# Fitting a nanobody to YafQ

How does a protein grip a surface where oily side chains lie next to charged ones? Burying hydrocarbon is favorable, but taking water away from a charge has a cost. That is the problem posed by this site of helices and strands on YafQ, an mRNA interferase from Pseudomonadota. All structures and binding effects described here are computed, not measured.

Target: MARSVSLTNQFKRDIKKQAVQLATPQWIEVMNCLINALPMPAKYHNHPLKGEWVGCMDCHIKPDLVLIYEFDGDDELILHRLGSHSELSIA

Starting nanobody: QVQLQESGGGLVQAGGSLRLSCAVSGITNIILLMYWYRQAPGKQRELVAIISIGGSTDYADSAKGRFTISRDNTKNTVYLQMDNLKPEDTAVYYCNALGLIGPYWGQGTQVTVSS

Computed backbone of the complex, before any changes:
């Protein structure tokens, strides 16, 4: 079954800046995979984060567009941040 | 299924005002961004205004100072207030929503501005 989705306040602030990039096949494919628990294609470099983001995942929707997200149990997807690596202060 | 229905278009004299509405129904997921686009005969569709889920707005240069986008989250409705209309604003106006899974488009509402 599809996961419920929650957005952080920081994600809501991030989203406007990225509006043009979100209306793309890459965004749609990634969201479908995360919401419906489908295998994520390798091209998105989905991987766990460390340090302050431990427990969260990094997904490269595009080379210059990173999604930081987290699963809370089996049923919930939390979207934390959206932006470039430098904007999000990650490697 | 998500459906968008525009209303409020029509014929208006130059210098007049119209308020467009976009009612969103059938929502099963979060709507992240709402847009107004327009397309005049023989021209490409162009962005007019954006409003984000957090309430931030942005406008095309041709709309700044004359058009205002707003959102009523309790009604799932987005508005475009268009003031000081000019004949070059004549177009079909489209509402567009970007959800988590995909974009959704309305069918459009005609705005005609006579001189």
């Amino acid at each position: 079954m599809a996961r419920s989705v929650s957005l952080t306040n920081q994600f809501k602030r991030d989203i406007k800046k990225q509006a043009v990039q979100l209306a793309t096949p890459q965004w749609i494919e990634v969201m479908n995979c995360l919401i419906n628990a489908l295998p994520m294609p390798a091209k998105y470099h989905n991987h766990p984060l460390k340090g302050e983001w431990v427990g969260c995942m990094d997904c490269h929707i595009k080379p210059d567009l990173v999604l930081i997200y987290e699963f809370d149990g089996d049923d919930e997807l939390i979207l934390h941040r959206l932006g470039s690596h430098s904007e999000l202060s990650i490697a | 299924q998500v459906q968008l229905q525009e209303s409020g278009g029509g014929l208006v004299q130059a210098g007049g005002s119209l308020r467009l509405s976009c009612a969103v129904s059938g929502i099963t997921n979060i709507i992240l961004l709402m847009y107004w686009y327009r397309q005049a005969p023989g021209k490409q569709r162009e962005l007019v205004a954006i409003i984000s889920i957090g309430g931030s707005t942005d406008y095309a240069d041709s709309a700044k100072g004359r058009f205002t986008i707003s959102r009523d989250n309790t009604k799932n409705t987005v508005y475009l207030q268009m003031d000081n209309l000019k004949p070059e604003d004549t177009a079909v106006y489209y509402c567009n929503a970007l959800g988590l899974i995909g974009p959704y488009w309305g069918q459009g509402t005609q705005v005609t501005v006579s001189s």

Residues are numbered sequentially along each chain, not by an antibody scheme. Each round changes the current lead, initially the starting nanobody, and is compared with it.

## The binding loops and the helical face

What does N29Y do to affinity? Predicted affinity decreases. The binder's N29, in CDR1, has no steady target contact, and with the larger tyrosine the complex has no reliable pose. The contacts do not explain why, and N29 stays.

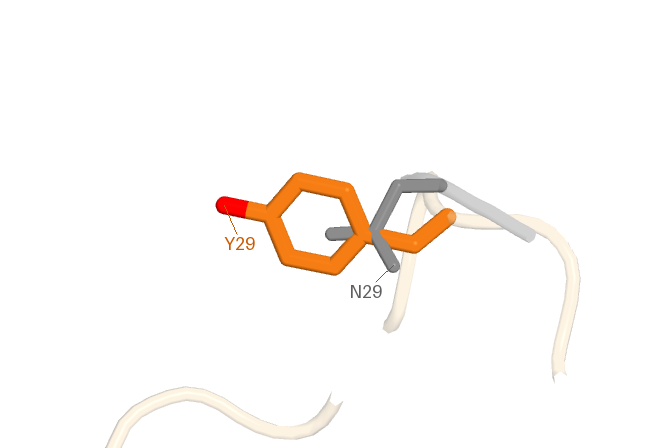
N29Y, with no target residue near enough to draw; close-ups show old side chains in gray, new ones in orange and target residues in blue. Only one of the repeated predictions is pictured each time, with dashes for its possible hydrogen bonds; the text counts only contacts that most of the models share.

Do T57A and L98M together improve, impair or maintain binding? They likely improve it. In CDR2, A57 loses threonine's backbone hydrogen bond to target K16, while the binder's D58 gains a salt bridge to that lysine. In CDR3, M98 rests against target L22, as leucine did.

Elsewhere, binder L32 trades target W27 for L22, and binder I101 reaches target M31. Binder Y35 loses its hydrogen bond to the target's A19 backbone, and binder P103 leaves target I28. The new charge pair may help offset these losses, but this round cannot divide the credit. Both changes enter the current lead.

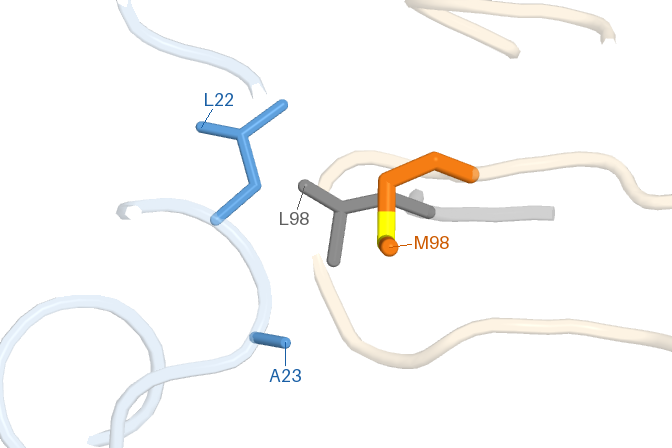
L98M beside target L22 and A23.

Is the binder weaker or stronger with Y35F and M98N? Much weaker, by prediction, with no dependable pose. Binder Y35, which only grazes target A19, loses its hydroxyl, while position 98 puts a polar amide where methionine met target L22. That amide seems a poor partner for leucine, though either change could be responsible. Neither is kept.

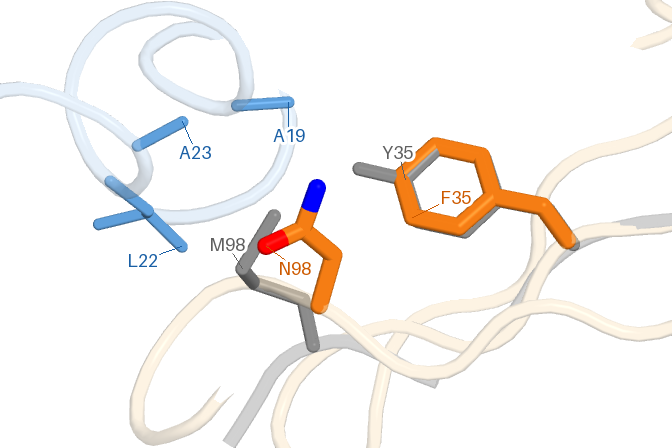
M98N and Y35F with target A19, L22 and A23.

How does M98L alone affect affinity? Computed affinity decreases. Methionine lies against target L22, but restoring leucine leaves the pose uncertain. Since A57 remains, this isolates a preference for M98 in this design, perhaps because an unbranched, flexible chain fits more easily. M98 stays.

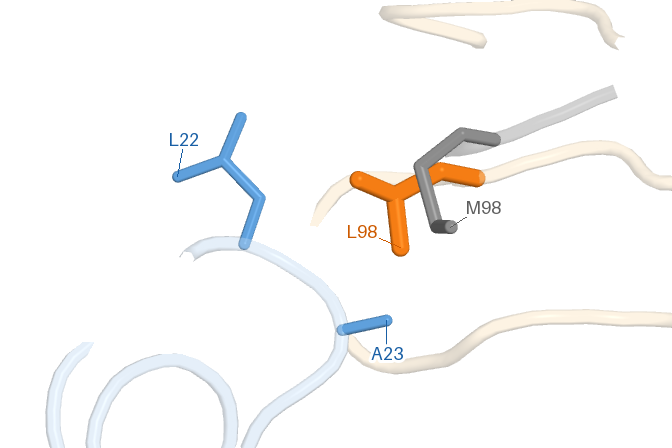
M98L beside target L22 and A23.

Does N29Y improve, impair or maintain binding in the current lead? It likely impairs it greatly. Binder N29 still has no regular partner on the target, and tyrosine again yields no trustworthy pose, so it is dropped. A residue can evidently matter without touching the target.

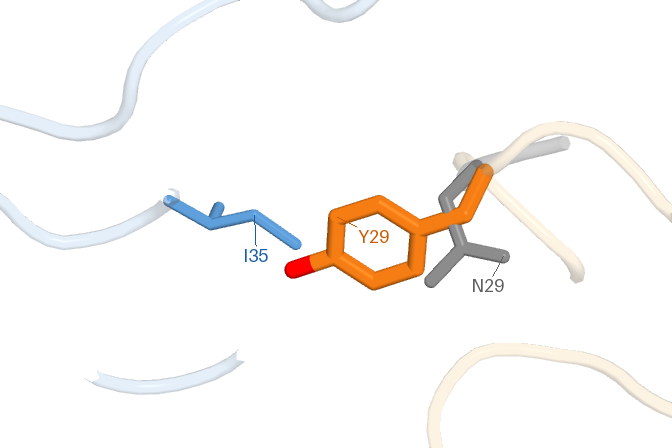
N29Y with target I35.

Weaker or stronger with L32I and L100F? The prediction is far weaker. Binder L32 sits against target I15 and L22, while binder L100 touches target V5 and I35 and makes a backbone hydrogen bond to target W27. The variant has no convincing pose. Branching nearer the backbone at 32 or a ring at 100 could spoil a close fit, and both leucines stay.

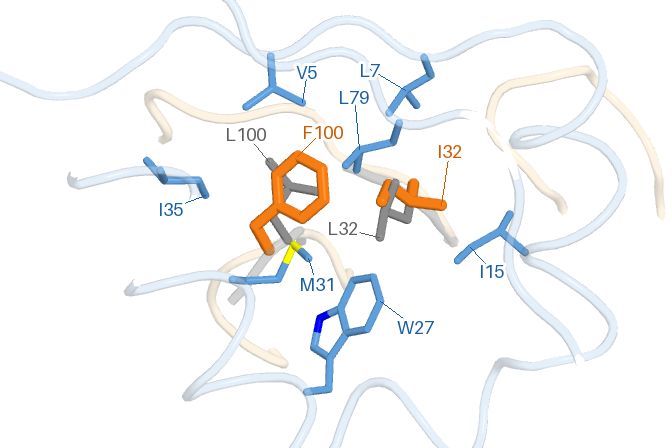
L100F and L32I amid target V5, L7, I15, W27, M31, I35 and L79.

## The CDR3 tip and the CDR2 loop

What is the effect of I101L on affinity? Modelled affinity increases. At this CDR3 position, both side chains nestle against target M31, N32 and I35, so the partners alone do not explain the gain. Leucine branches one carbon farther out and may match this helix surface better. L101 joins the current lead.

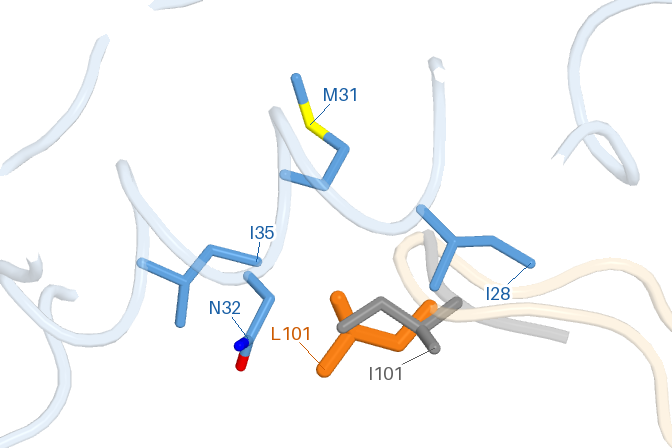
I101L beside target I28, M31, N32 and I35.

Do D58E and M98L improve, impair or maintain binding? They likely impair it severely. Binder D58 forms a salt bridge with target K16, whereas the longer glutamate hardly reaches into contact with it. Binder L33 and S52 also lose K16, and binder L32 shifts from target L22 to W27. L98 keeps methionine's contacts with target L22 and A23.

The right charge at the wrong length plausibly unsettles the group around the lysine, but M98L is already unfavorable alone in an earlier round, so the blame may be shared. Both changes are discarded.

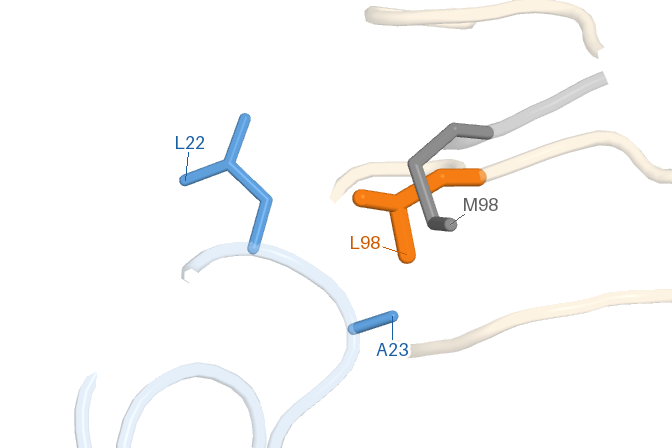
M98L with target L22 and A23.

Is G54A a weaker or a stronger binder? Much weaker, in the model. The binder's G54, in CDR2, just brushes target K12. With alanine the nanobody docks differently, and position 54 lands on target A23. The original arrangement may need glycine's small size or backbone freedom, and G54 is retained.

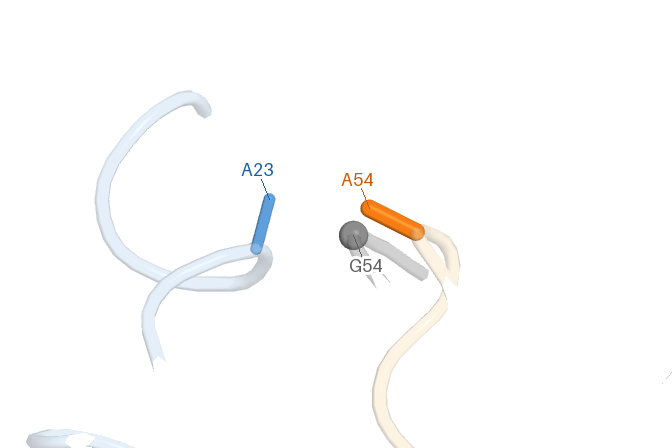
G54A with target A23.

How do Y35F and G54K affect affinity? Predicted affinity falls sharply, and no pose is reliable. Binder position 35 loses its hydroxyl near target A19, while 54 gains a long, positive side chain near target K12. Repulsion is possible, but neutral alanine also fares badly at 54, so losing glycine is the simpler suspect. Y35F may contribute too, and neither is adopted.

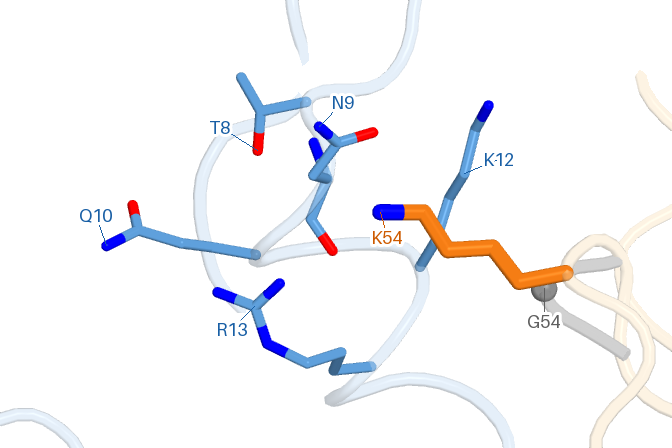
G54K near target T8, N9, Q10, K12 and R13.

Does L101P improve, impair or maintain binding? It likely impairs it heavily. Binder L101 covers target M31, N32 and I35, and with proline the complex has no well-defined pose. Proline's short ring probably cannot span that patch and may distort CDR3. L101 remains.

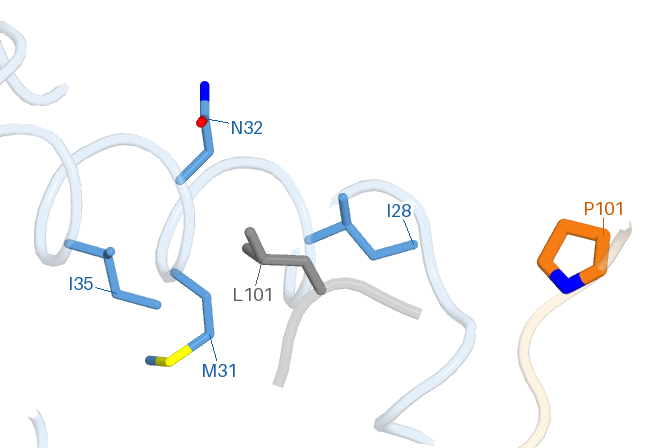
L101P beside target I28, M31, N32 and I35.

Weaker or stronger with L101Y? Far weaker is the prediction. Replacing the leucine on target M31, N32 and I35 with a broad aromatic ring also leaves the docking unresolved. Taken with isoleucine and proline, this suggests that the patch selects for shape as well as oiliness. Leucine is kept.

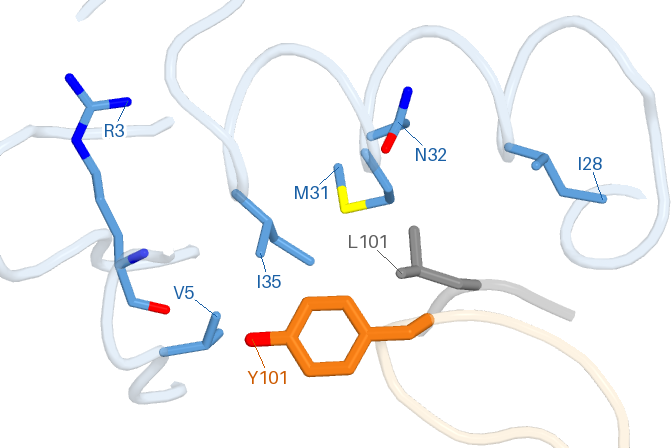
L101Y among target R3, V5, I28, M31, N32 and I35.

## The target's strand and the interface margins

What does I30P do to affinity? Computed affinity increases. In CDR1, I30 touches target V5 and L7, while proline touches only L7. Binder M98 also loses target A23. Fewer contacts do not explain a gain, but proline may hold the loop in a shape suited to binding. P30 passes into the current lead.

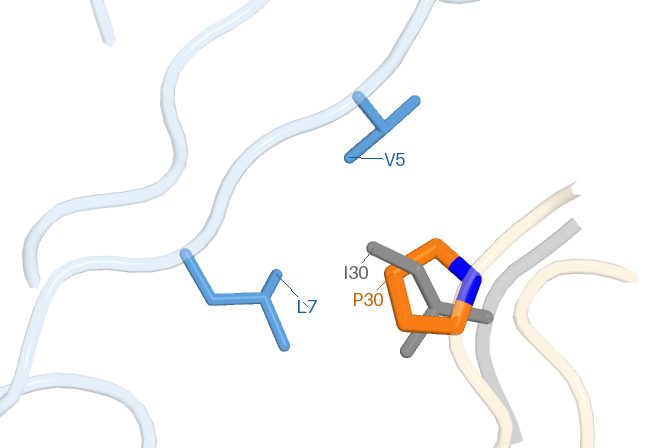
I30P beside target V5 and L7.

Do M98F and L100I improve, impair or maintain binding? They likely impair it substantially. Binder F98 extends from target L22 to A23 and W27, and binder I100 keeps leucine's contacts while adding target M31. Binder N29 now touches target V5 and hydrogen-bonds to its backbone.

However, binder L33 loses target K16, and the D58 salt bridge breaks. The added packing may pull the nanobody away from the lysine, though neither change is tested alone. Both are set aside.

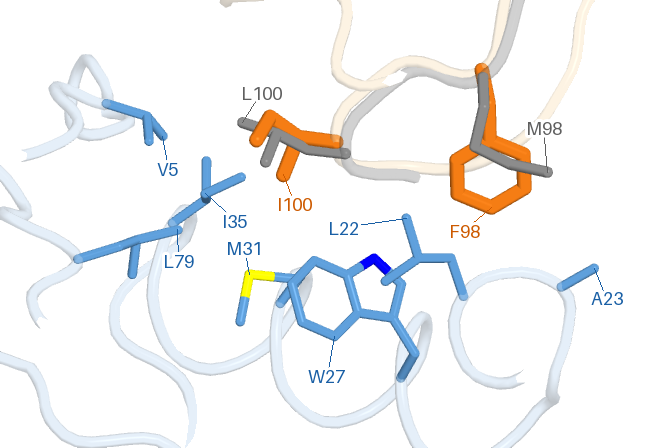
L100I and M98F with target V5, L22, A23, W27, M31, I35 and L79.

Is the binder weaker or stronger with Y35I and L100I? Much weaker, as modelled. Binder position 35 gives up its light touch on target A19. I100 again keeps leucine's contacts and adds target M31, while binder N29 and M98 gain target V5 and A23, respectively. The contacts offer no clear explanation. Tyrosine may support the binder's loops, or isoleucine may fit poorly at 100. Neither change is carried forward.

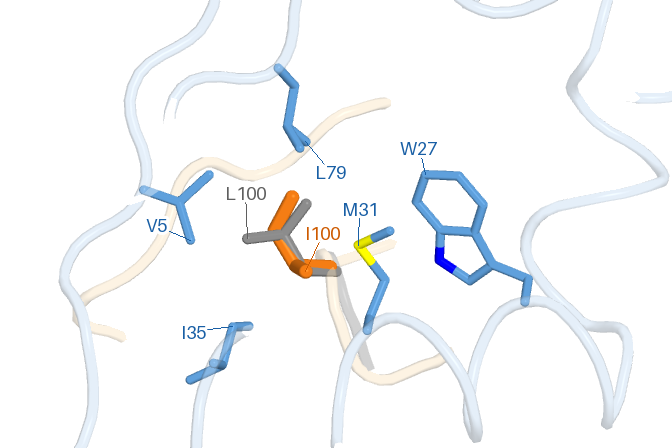
L100I amid target V5, W27, M31, I35 and L79.

How does I50K affect affinity? Predicted affinity drops steeply. The binder's I50, in CDR2, only skims target K16 and A19, yet lysine leaves no credible pose. A positive charge here could repel K16 or compete for binder D58. I50 stays.

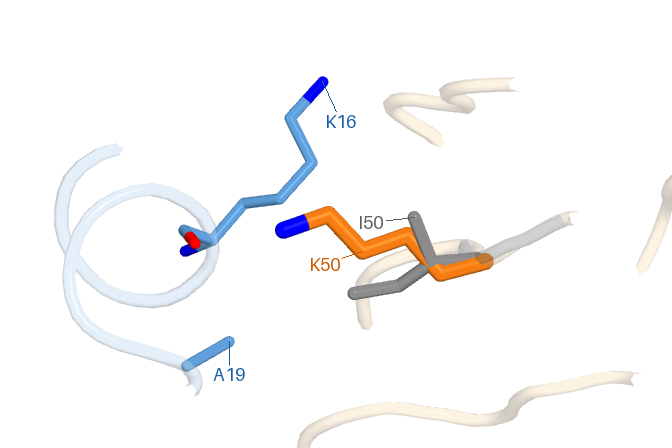
I50K beside target K16 and A19.

## The whole interface

The best design carries I30P, T57A, L98M and I101L. It has a confidently modelled interface and is predicted to bind far better than the start.

Final nanobody: QVQLQESGGGLVQAGGSLRLSCAVSGITNPILLMYWYRQAPGKQRELVAIISIGGSADYADSAKGRFTISRDNTKNTVYLQMDNLKPEDTAVYYCNAMGLLGPYWGQGTQVTVSS

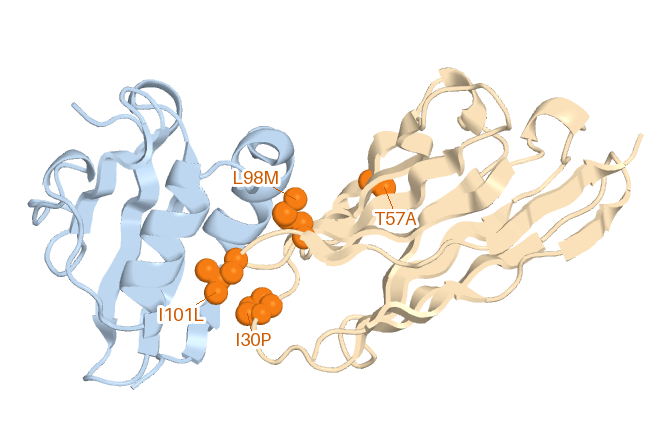
The final complex, with the target in pale blue, the binder in pale orange and side chains that differ from the start as orange spheres.

The predictions favor closely fitted, nonaromatic hydrophobic side chains over the target's oily patches. Binder P30 and I53 meet target L7, while binder L32 and L33 cover target I15, A19 and L22. In CDR3, M98 suits target L22, L100 sits on target V5 and I35 with a backbone hydrogen bond to W27, and L101 suits target M31, N32 and I35.

The polar anchor is target K16, which takes a salt bridge from binder D58, a hydrogen bond from S56 and packing from L33 and S52. The predictions favor keeping that group intact, along with binder G54, I50, N29 and, less certainly, Y35. They disfavor tyrosine at 29, proline or tyrosine at 101, lysine at 50, and combinations that gain hydrophobic contacts at the expense of the salt bridge.